# Fitting an antibody to a basic face of the RNase P protein

The chemical problem at this site was a surface crowded with lysines and arginines, interspersed with aromatic rings and exposed backbone. A binder had to accommodate all that positive charge while finding nonpolar surface to bury. The target was the protein component of ribonuclease P from Eubacteriales, and the binder was an antibody Fv.

Target sequence: MNSSETLKLNKDFKRLYYRGKCAVSHTVVIYVQKNRTGRNRIGLTCGKAVGKAFLRNRAKRLMRESYRTLSPDIKKGYDIVIIARSAIREKKCGDVLKDLRFAMGKLDMLL

Starting Fv: VH: EVKLQESGAELVKPGASVKLSCKASGYTSRLPEVDWVKQRPGQGLEWIGNIDTLLGGINYNEKFKNKATLTVDTSSSTAYMQLSSLTSDDSAVYYCAREDLFGPDYFGNGFAFWGQGTSVTVSS VL: DIVMTQSQKFMSTSVGDRVSITCKASQNIGNYLSWYQQKPGKSPKPLIYWASSRHTGVPDRFTGSRSGTDFTLTISNVQSEDLADYFCEQVYDVHSTFGAGTKLELK

This is the structural model for those sequences.
């Protein structure tokens, strides 16, 4: 993802946690909030529940790849945070993509 | 602003149980993850376990697996730790704590937020 | 468990001095090391994360460094308010472990 499409500040992540709409799936949780830029901005993170650093880095990679695949089907003009759940440890990119699509659908984020 | 507010001091008898609470506010109230840490007088810190019902379930230090039970009430943003079968070794200050895990730079940042601590005294 | 060793329980210093507090990990933990300050009757205060990054509001006289599995918290120009216990913590594993602490005292 290029830097103009990335949430970069802790305050932006915290804003979505506090005020964004939330959907839960098996491998990921998403938070979304309409922005004023006309573009989507994406933040990816995970907590220590995913495991050691290697597993956390793998989780971020799976989410990044899944978002890249799904992004043409996502409504524009939103800030989006995606957080890995511990179940992601045992899953592949296709599983994460399915869950991300499911969570986006729950929030009416699909075109 | 993030705050972790713990319950008040406890004086309990050996063999009893006690349930400690930790109420979160600020952005963390919607992400109910909490770690619990024990500190005996004049001693260091010992991690008990964590609970994160949204992201990752419950993890215990093996030493505390049969001593502590962690739960969360998400509607009140309150985490609980029950300590059972109390002995004098359980007399300590118990902290709830959590990471500021939600930024783009998250790498395992340790505990950014701490409660004020709950003193538990077990006496005959 | 990953053992974190702070070999000195006590260190004596004077205001204005430079002091270094050490912490050794029993295995490679990368930069997954945090430092805390704790004053009597208070909860721990975060100082350093990621081995060398200061938390917001921490004075720049506190610096963290790493050499392999050896970690150092250096306090330059020690102030009287810096007299406290100092703990390291590894955050490499879900099961966090702490050093036993080093108490910084006035001479």
């Amino acid at each position: 993802m290029n830097s103009s499409e990335t949430l970069k500040l802790n305050k932006d992540f915290k804003r979505l946690y506090y005020r964004g709409k939330c959907a839960v799936s098996h491998t990921v949780v998403i938070y979304v909030q309409k922005n004023r830029t006309g573009r989507n901005r994406i933040g990816l993170t995970c907590g220590k529940a995913v495991g050691k650093a290697f597993l956390r880095n793998r989780a971020k990679r799976l989410m990044r790849e899944s978002y890249r695949t799904l992004s043409p089907d996502i409504k524009k003009g939103y800030d989006i945070v995606i957080i890995a759940r511990s179940a992601i440890r045992e899953k592949k990119c296709g599983d994460v993509l399915k869950d991300l699509r499911f969570a986006m659908g729950k929030l009416d984020m699909l075109l | 602003e993030v705050k972790l507010q713990e319950s008040g001091a406890e004086l309990v008898k050996p063999g009893a149980s006690v349930k400690l609470s930790c109420k979160a506010s600020g952005y963390t109230s919607r992400l109910p993850e909490v770690d619990w840490v024990k500190q005996r007088p004049g001693q260091g810190l010992e991690w008990i376990g964590n609970i994160d019902t949204l992201l990752g379930g419950i993890n215990y230090n093996e030493k505390f697996k049969n001593k502590a039970t962690l739960t969360v009430d998400t509607s009140s943003s309150t985490a609980y730790m029950q300590l059972s079968s109390l002995t004098s070794d359980d007399s300590a200050v118990y902290y709830c704590a959590r990471e500021d895990l939600f930024g783009p730079d998250y790498f395992g940042n340790g505990f950014a937020f701490w409660g004020q601590g709950t003193s538990v005294t077990v006496s005959s | 468990d990953i053992v974190m060793t702070q070999s000195q329980k006590f260190m004596s210093t004077s205001v204005g001095d430079r002091v270094s507090i050490t912490c050794k990990a029993s295995q490679n933990i990368g930069n997954y090391l945090s430092w805390y300050q704790q004053k009597p009757g208070k909860s721990p205060k975060p100082l350093i994360y990621w081995a060398s990054s200061r938390h917001t509001g921490v004075p720049d006289r506190f610096t963290g460094s790493r050499s392999g599995t050896d970690f150092t918290l250096t306090i330059s120009n020690v102030q009287s308010e810096d007299l406290a216990d100092y703990f390291c913590e590894q955050v490499y594993d879900v099961h966090s472990t702490f050093g036993a602490g080093t108490k910084l005292e006035l001479k």

All structures and outcomes here were computed, and none was checked by experiment. Numbering runs sequentially along each chain, without an antibody scheme. Binder residues carry VH or VL, and unlabelled residues belong to the target. Each round was compared with the parent sequence, the best design up to that point.

## The heavy-chain loops and the R85 edge

Round 1 tried VH Y27M/L55I/P104S: a better binder, by prediction. VH M27 lay against K14 and Y17, where the tyrosine had touched Y18. VH I55 rested on R85, giving up the leucine's contacts with I83 and S86. VH S104 traded proline's packing on K8 and F13 for a backbone hydrogen bond to K60, and VH D52 gained a salt bridge to R85. No single swap could be credited, and all three were carried forward.

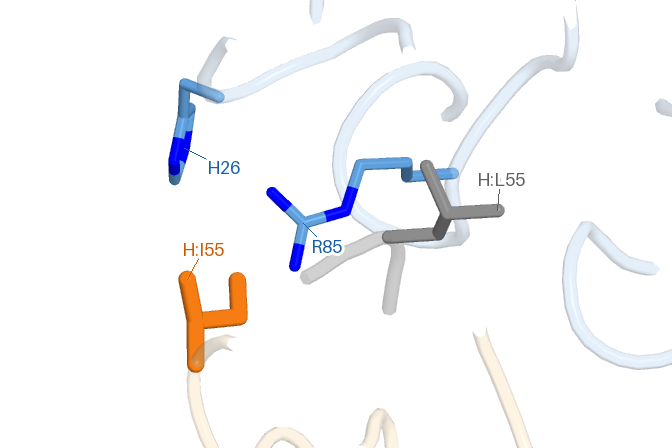
VH L55I near target H26 and R85, with the old side chain gray, the new one orange and target residues blue. Here and below, any dashes link polar atoms that lie close in one sampled model; the description keeps to bonds found in a majority of the models.

In round 2, owing to VH D52H with VL T56N/S96R, the modelled complex weakened sharply. The variant could not be placed reliably, so its contacts were unknown. Histidine removed the charge that had paired with R85, and arginine put a cation where VL S96 had touched K48. Either seemed a likelier cause than the swap at VL T56, which had only grazed N10.

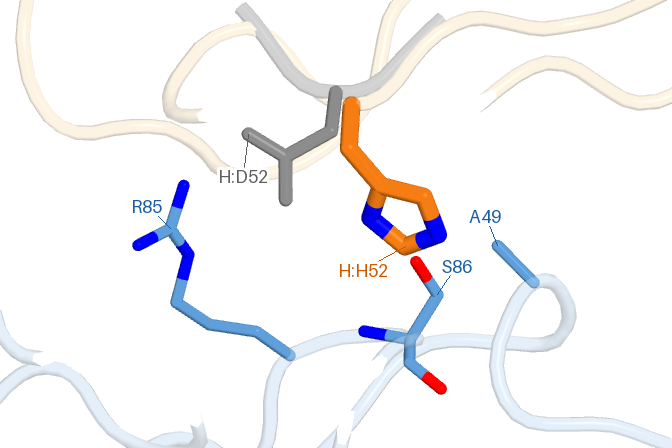
VH D52H laid onto the earlier pose, beside target A49, R85 and S86.

For round 3, our model estimated that VH T28I/I55G/G103S boosted binding. The swapped residues explained little: VH 28 had no steady contact in either form, VH G55 nearly let go of R85, and VH S103, like the glycine, only brushed F13, L44 and T45. Elsewhere, VH L31 reached Y31, VH E33 reached G47 and VH N50 reached A49, although VH D100 lost its salt bridge to K14. The loops may have settled more favorably, and this became the parent sequence.

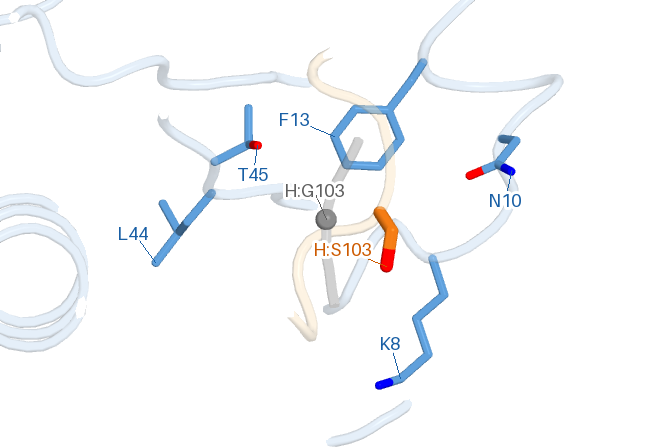
VH G103S with target K8, N10, F13, L44 and T45.

## CDR-H3 and its heavy-chain neighbors

Per the model, binding moved downward in round 4 after VH L54N/S103Y/F107E. VH F107 had spread across L44, T45, C46, R56 and K60, whereas glutamate merely grazed K60. An acid was apparently a poor substitute for that broad ring, even among basic residues. VH N54 kept V24 and the backbone bond to R85 but no longer packed on that arginine, and VH Y103 found no firm contact.

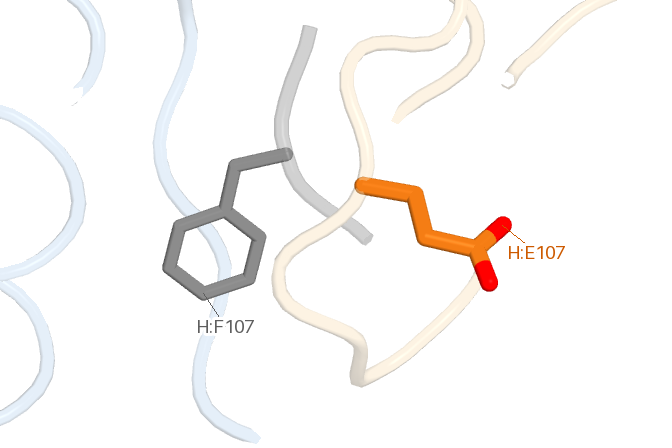
VH F107E, with the old binder laid onto the new pose and no target residue close enough to draw.

Adding VH G55L/S104P in round 5 was expected to make binding much weaker. Both swaps restored starting residues. VH L55 packed on R85, while VH P104 lay against K8, N10 and F13, abandoning serine's contacts with G43 and L44 and its backbone bond to K60. Proline restricts the backbone and may have redirected the loop, though the leucine could have shared the blame.

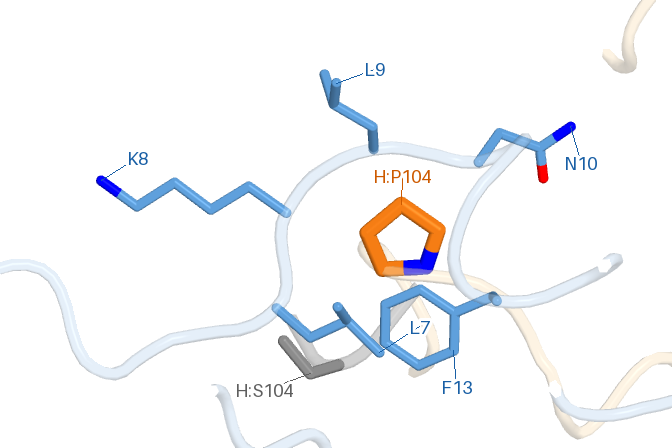
VH S104P, with the old binder laid onto the new pose, near target L7, K8, L9, N10 and F13.

Given VH R30K/L31M/S103K in round 6, the Fv was predicted to bind worse. VH K30 touched C22 as arginine had, but VH M31 held only Y17, where branched leucine had reached both Y17 and Y31. VH K103 just brushed L9 and brought extra positive charge toward a basic surface. New contacts from VH F102 to Y31 and I83 evidently did not compensate.

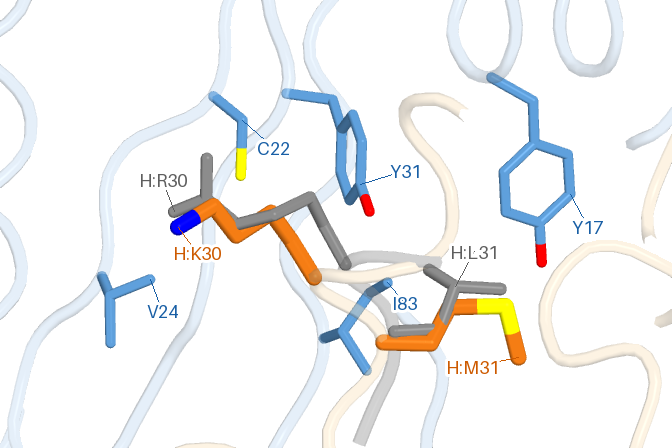
VH R30K/L31M with target Y17, C22, V24, Y31 and I83.

## Around K48 and the L44–C46 segment

Round 7 tried VH F107W with VL S96E: a far worse binder, by prediction. The larger ring kept most of phenylalanine's partners but lost L44. VL E96 added a salt bridge to K48, while VH N59 lost its hydrogen bond to R89. The contacts did not readily explain so large a drop. Perhaps a second acid crowded a lysine already paired with VH D35.

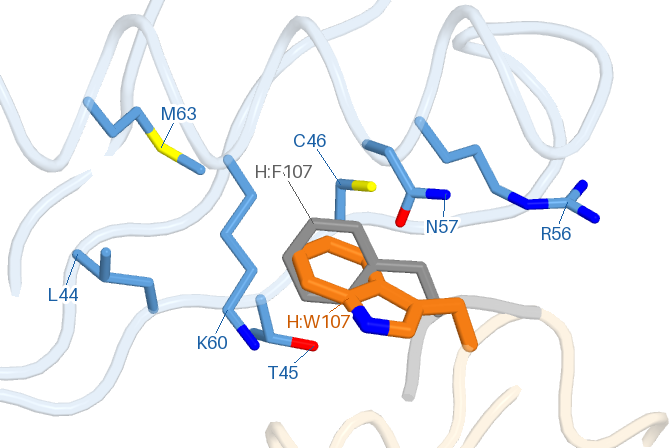
VH F107W among target L44, T45, C46, R56 and K60.

In round 8, owing to VH D35R with VL S96N, the computed complex weakened greatly. The aspartate's salt bridge to K48 gave way to an arginine close to that same lysine, making repulsion the natural suspect. VL N96 did hydrogen-bond to K48, but VL V94 lost its backbone bond to it.

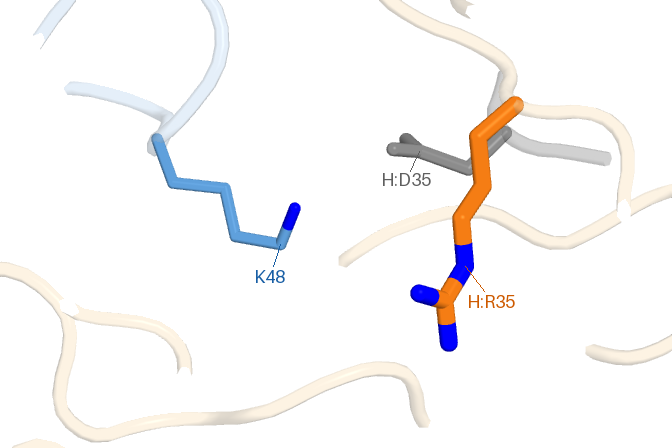
VH D35R beside target K48.

For round 9, our model estimated that VH D52F/S104F diminished binding severely. VH F52 packed on A49 and R85 but could not replace the salt bridge. VH F104 kept the backbone bond to K60, yet shifted from G43 and L44 to T6. That bond alone was therefore no guarantee, and either the lost charge or the added bulk could have been costly.

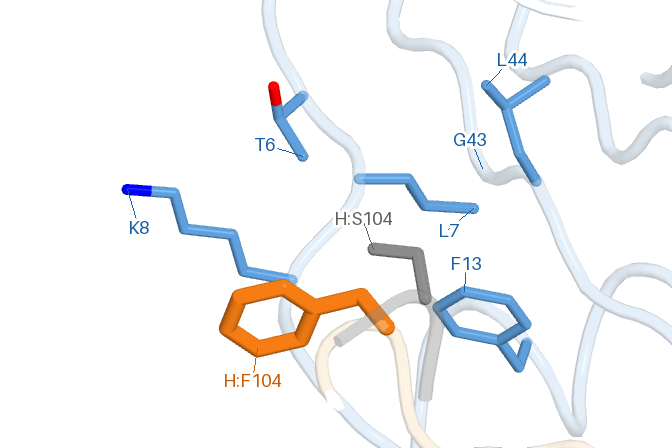
VH S104F with target T6, L7, K8, F13, G43 and L44.

Per the model, binding moved steeply downward in round 10 after VH L101R/F107L with VL S96H. VH R101 kept leucine's contacts and added packing on Y17 and T45, but introduced another cation. VH L107 lost L44 and T45 while gaining N57. VL H96 still touched K48, but that lysine lost its bonds to VH D35 and VL V94. All four replacements of VL S96 had now accompanied large predicted losses, suggesting little room there, although none was tested alone.

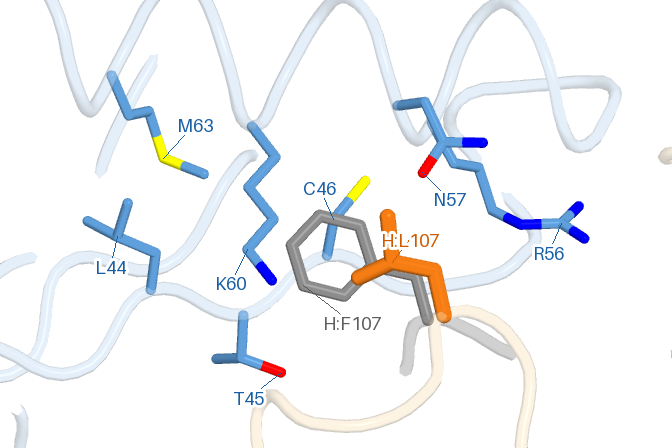
VH F107L among target L44, T45, C46, R56, N57 and K60.

## The Y17 helix and the rim of the site

Adding VH M27Y with VL V91G in round 11 was expected to leave binding about the same. Tyrosine covered K14, Y17 and Y18, just as methionine did in the parent sequence. VL G91 lost valine's packing on K48 but kept the backbone bond to R56. The swaps were either both nearly neutral or offset each other, and neither was kept.

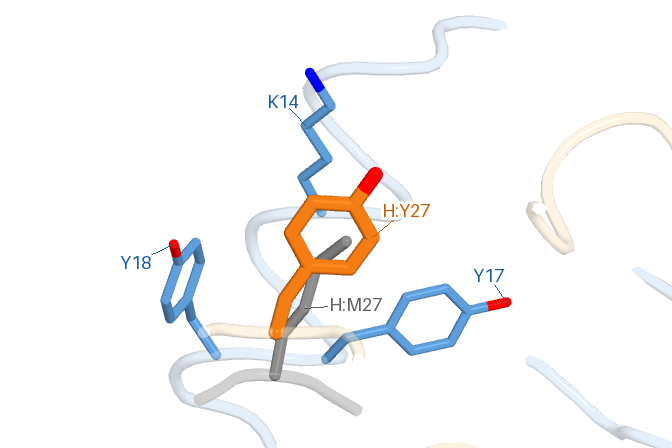
VH M27Y against target K14, Y17 and Y18.

Given VH L54I/F107W with VL D93E in round 12, the Fv was predicted to bind worse. VH I54 still packed on V24 and R85 but lost the backbone bond to R85. VH W107 lay on R56, N57 and K60, leaving L44, T45 and C46 behind. The longer VL E93 formed a salt bridge with K52, but that added ion pair apparently could not outweigh the losses.

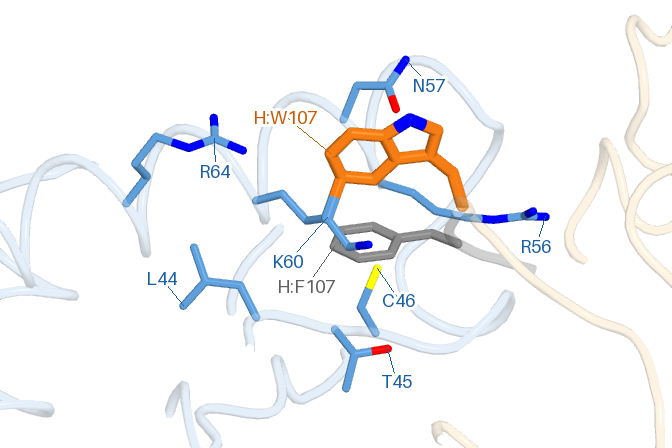
VH F107W with target L44, T45, C46, R56, N57, K60 and R64.

Round 13 tried VH G55S/S103G: a worse binder, by prediction. VH S55 gained a hydrogen bond to R85, and VH G103 remained as loosely engaged as serine had been. However, the contacts with Y31, G47 and A49 gained in round 3 all disappeared. This suggested that the pairing of VH G55 and VH S103 mattered through loop shape.

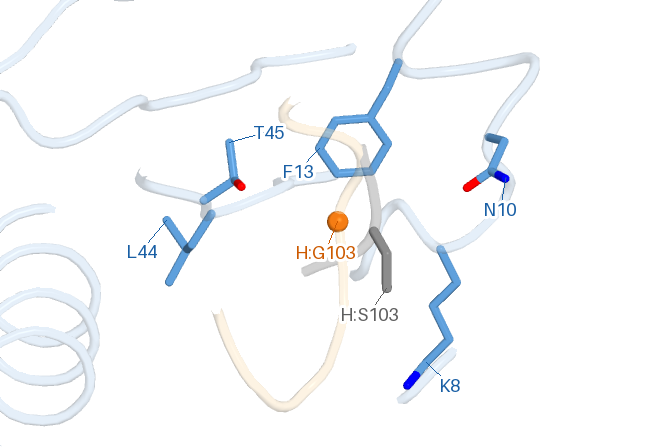
VH S103G with target K8, N10, F13, L44 and T45.

In round 14, owing to VH M27F/E33D, the modelled complex strengthened. VH F27 covered the same K14, Y17 and Y18, perhaps fitting the tyrosines more snugly than flexible methionine, although VH Y27 had brought no net gain in round 11. The shorter VH D33 kept A49 and released G47, while VH R30 regained a hydrogen bond to the G20 backbone. The contacts did not reveal which swap helped, and both were kept.

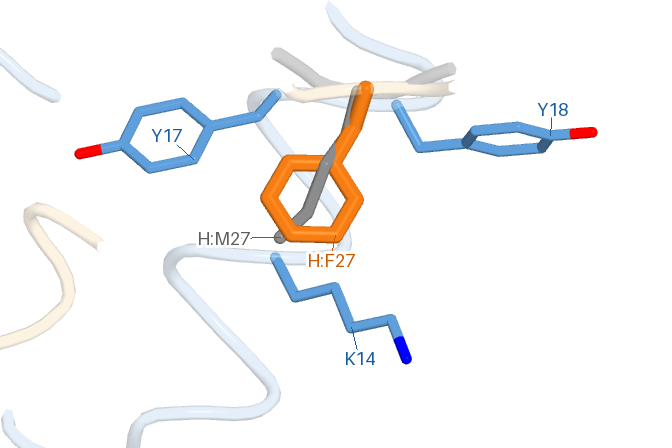
VH M27F against target K14, Y17 and Y18.

## The interface as a whole

The round 14 design was the best overall, with a confidently modelled interface and far better predicted binding than the start. It carried VH Y27F/T28I/E33D/L55G/G103S/P104S and an unchanged VL.

Final Fv: VH: EVKLQESGAELVKPGASVKLSCKASGFISRLPDVDWVKQRPGQGLEWIGNIDTLGGGINYNEKFKNKATLTVDTSSSTAYMQLSSLTSDDSAVYYCAREDLFSSDYFGNGFAFWGQGTSVTVSS VL: DIVMTQSQKFMSTSVGDRVSITCKASQNIGNYLSWYQQKPGKSPKPLIYWASSRHTGVPDRFTGSRSGTDFTLTISNVQSEDLADYFCEQVYDVHSTFGAGTKLELK

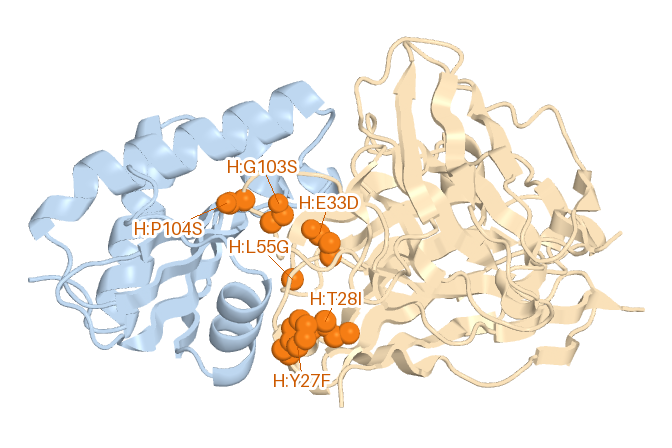
The final complex, with the target pale blue, the binder pale orange and side chains that differ from the start as orange spheres.

The predictions favored two acidic anchors, VH D35 against K48 and VH D52 against R85, surrounded by nonpolar packing. That packing came from VH F27 on K14, Y17 and Y18, VH L31 on Y17 and Y31, VH L54 on V24 and V29, and VH L101 on Y17 and C46. VH F107 spanned L44 through C46 as well as R56 and K60, and every replacement tried there lost L44. Small residues were preferred at VH G55, VH S103, VH S104 and VL S96, while the backbone of VL V91, VL Y92 and VL V94 bonded to R56, A53 and K48.

Because swaps always came in groups, these preferences remained inferences. The predictions argued against removing either anchoring acid, adding cations near this basic face, placing proline or a large ring at VH 104, or enlarging VL S96. They also gave no support to seeking extra salt bridges at the expense of existing packing and backbone bonds.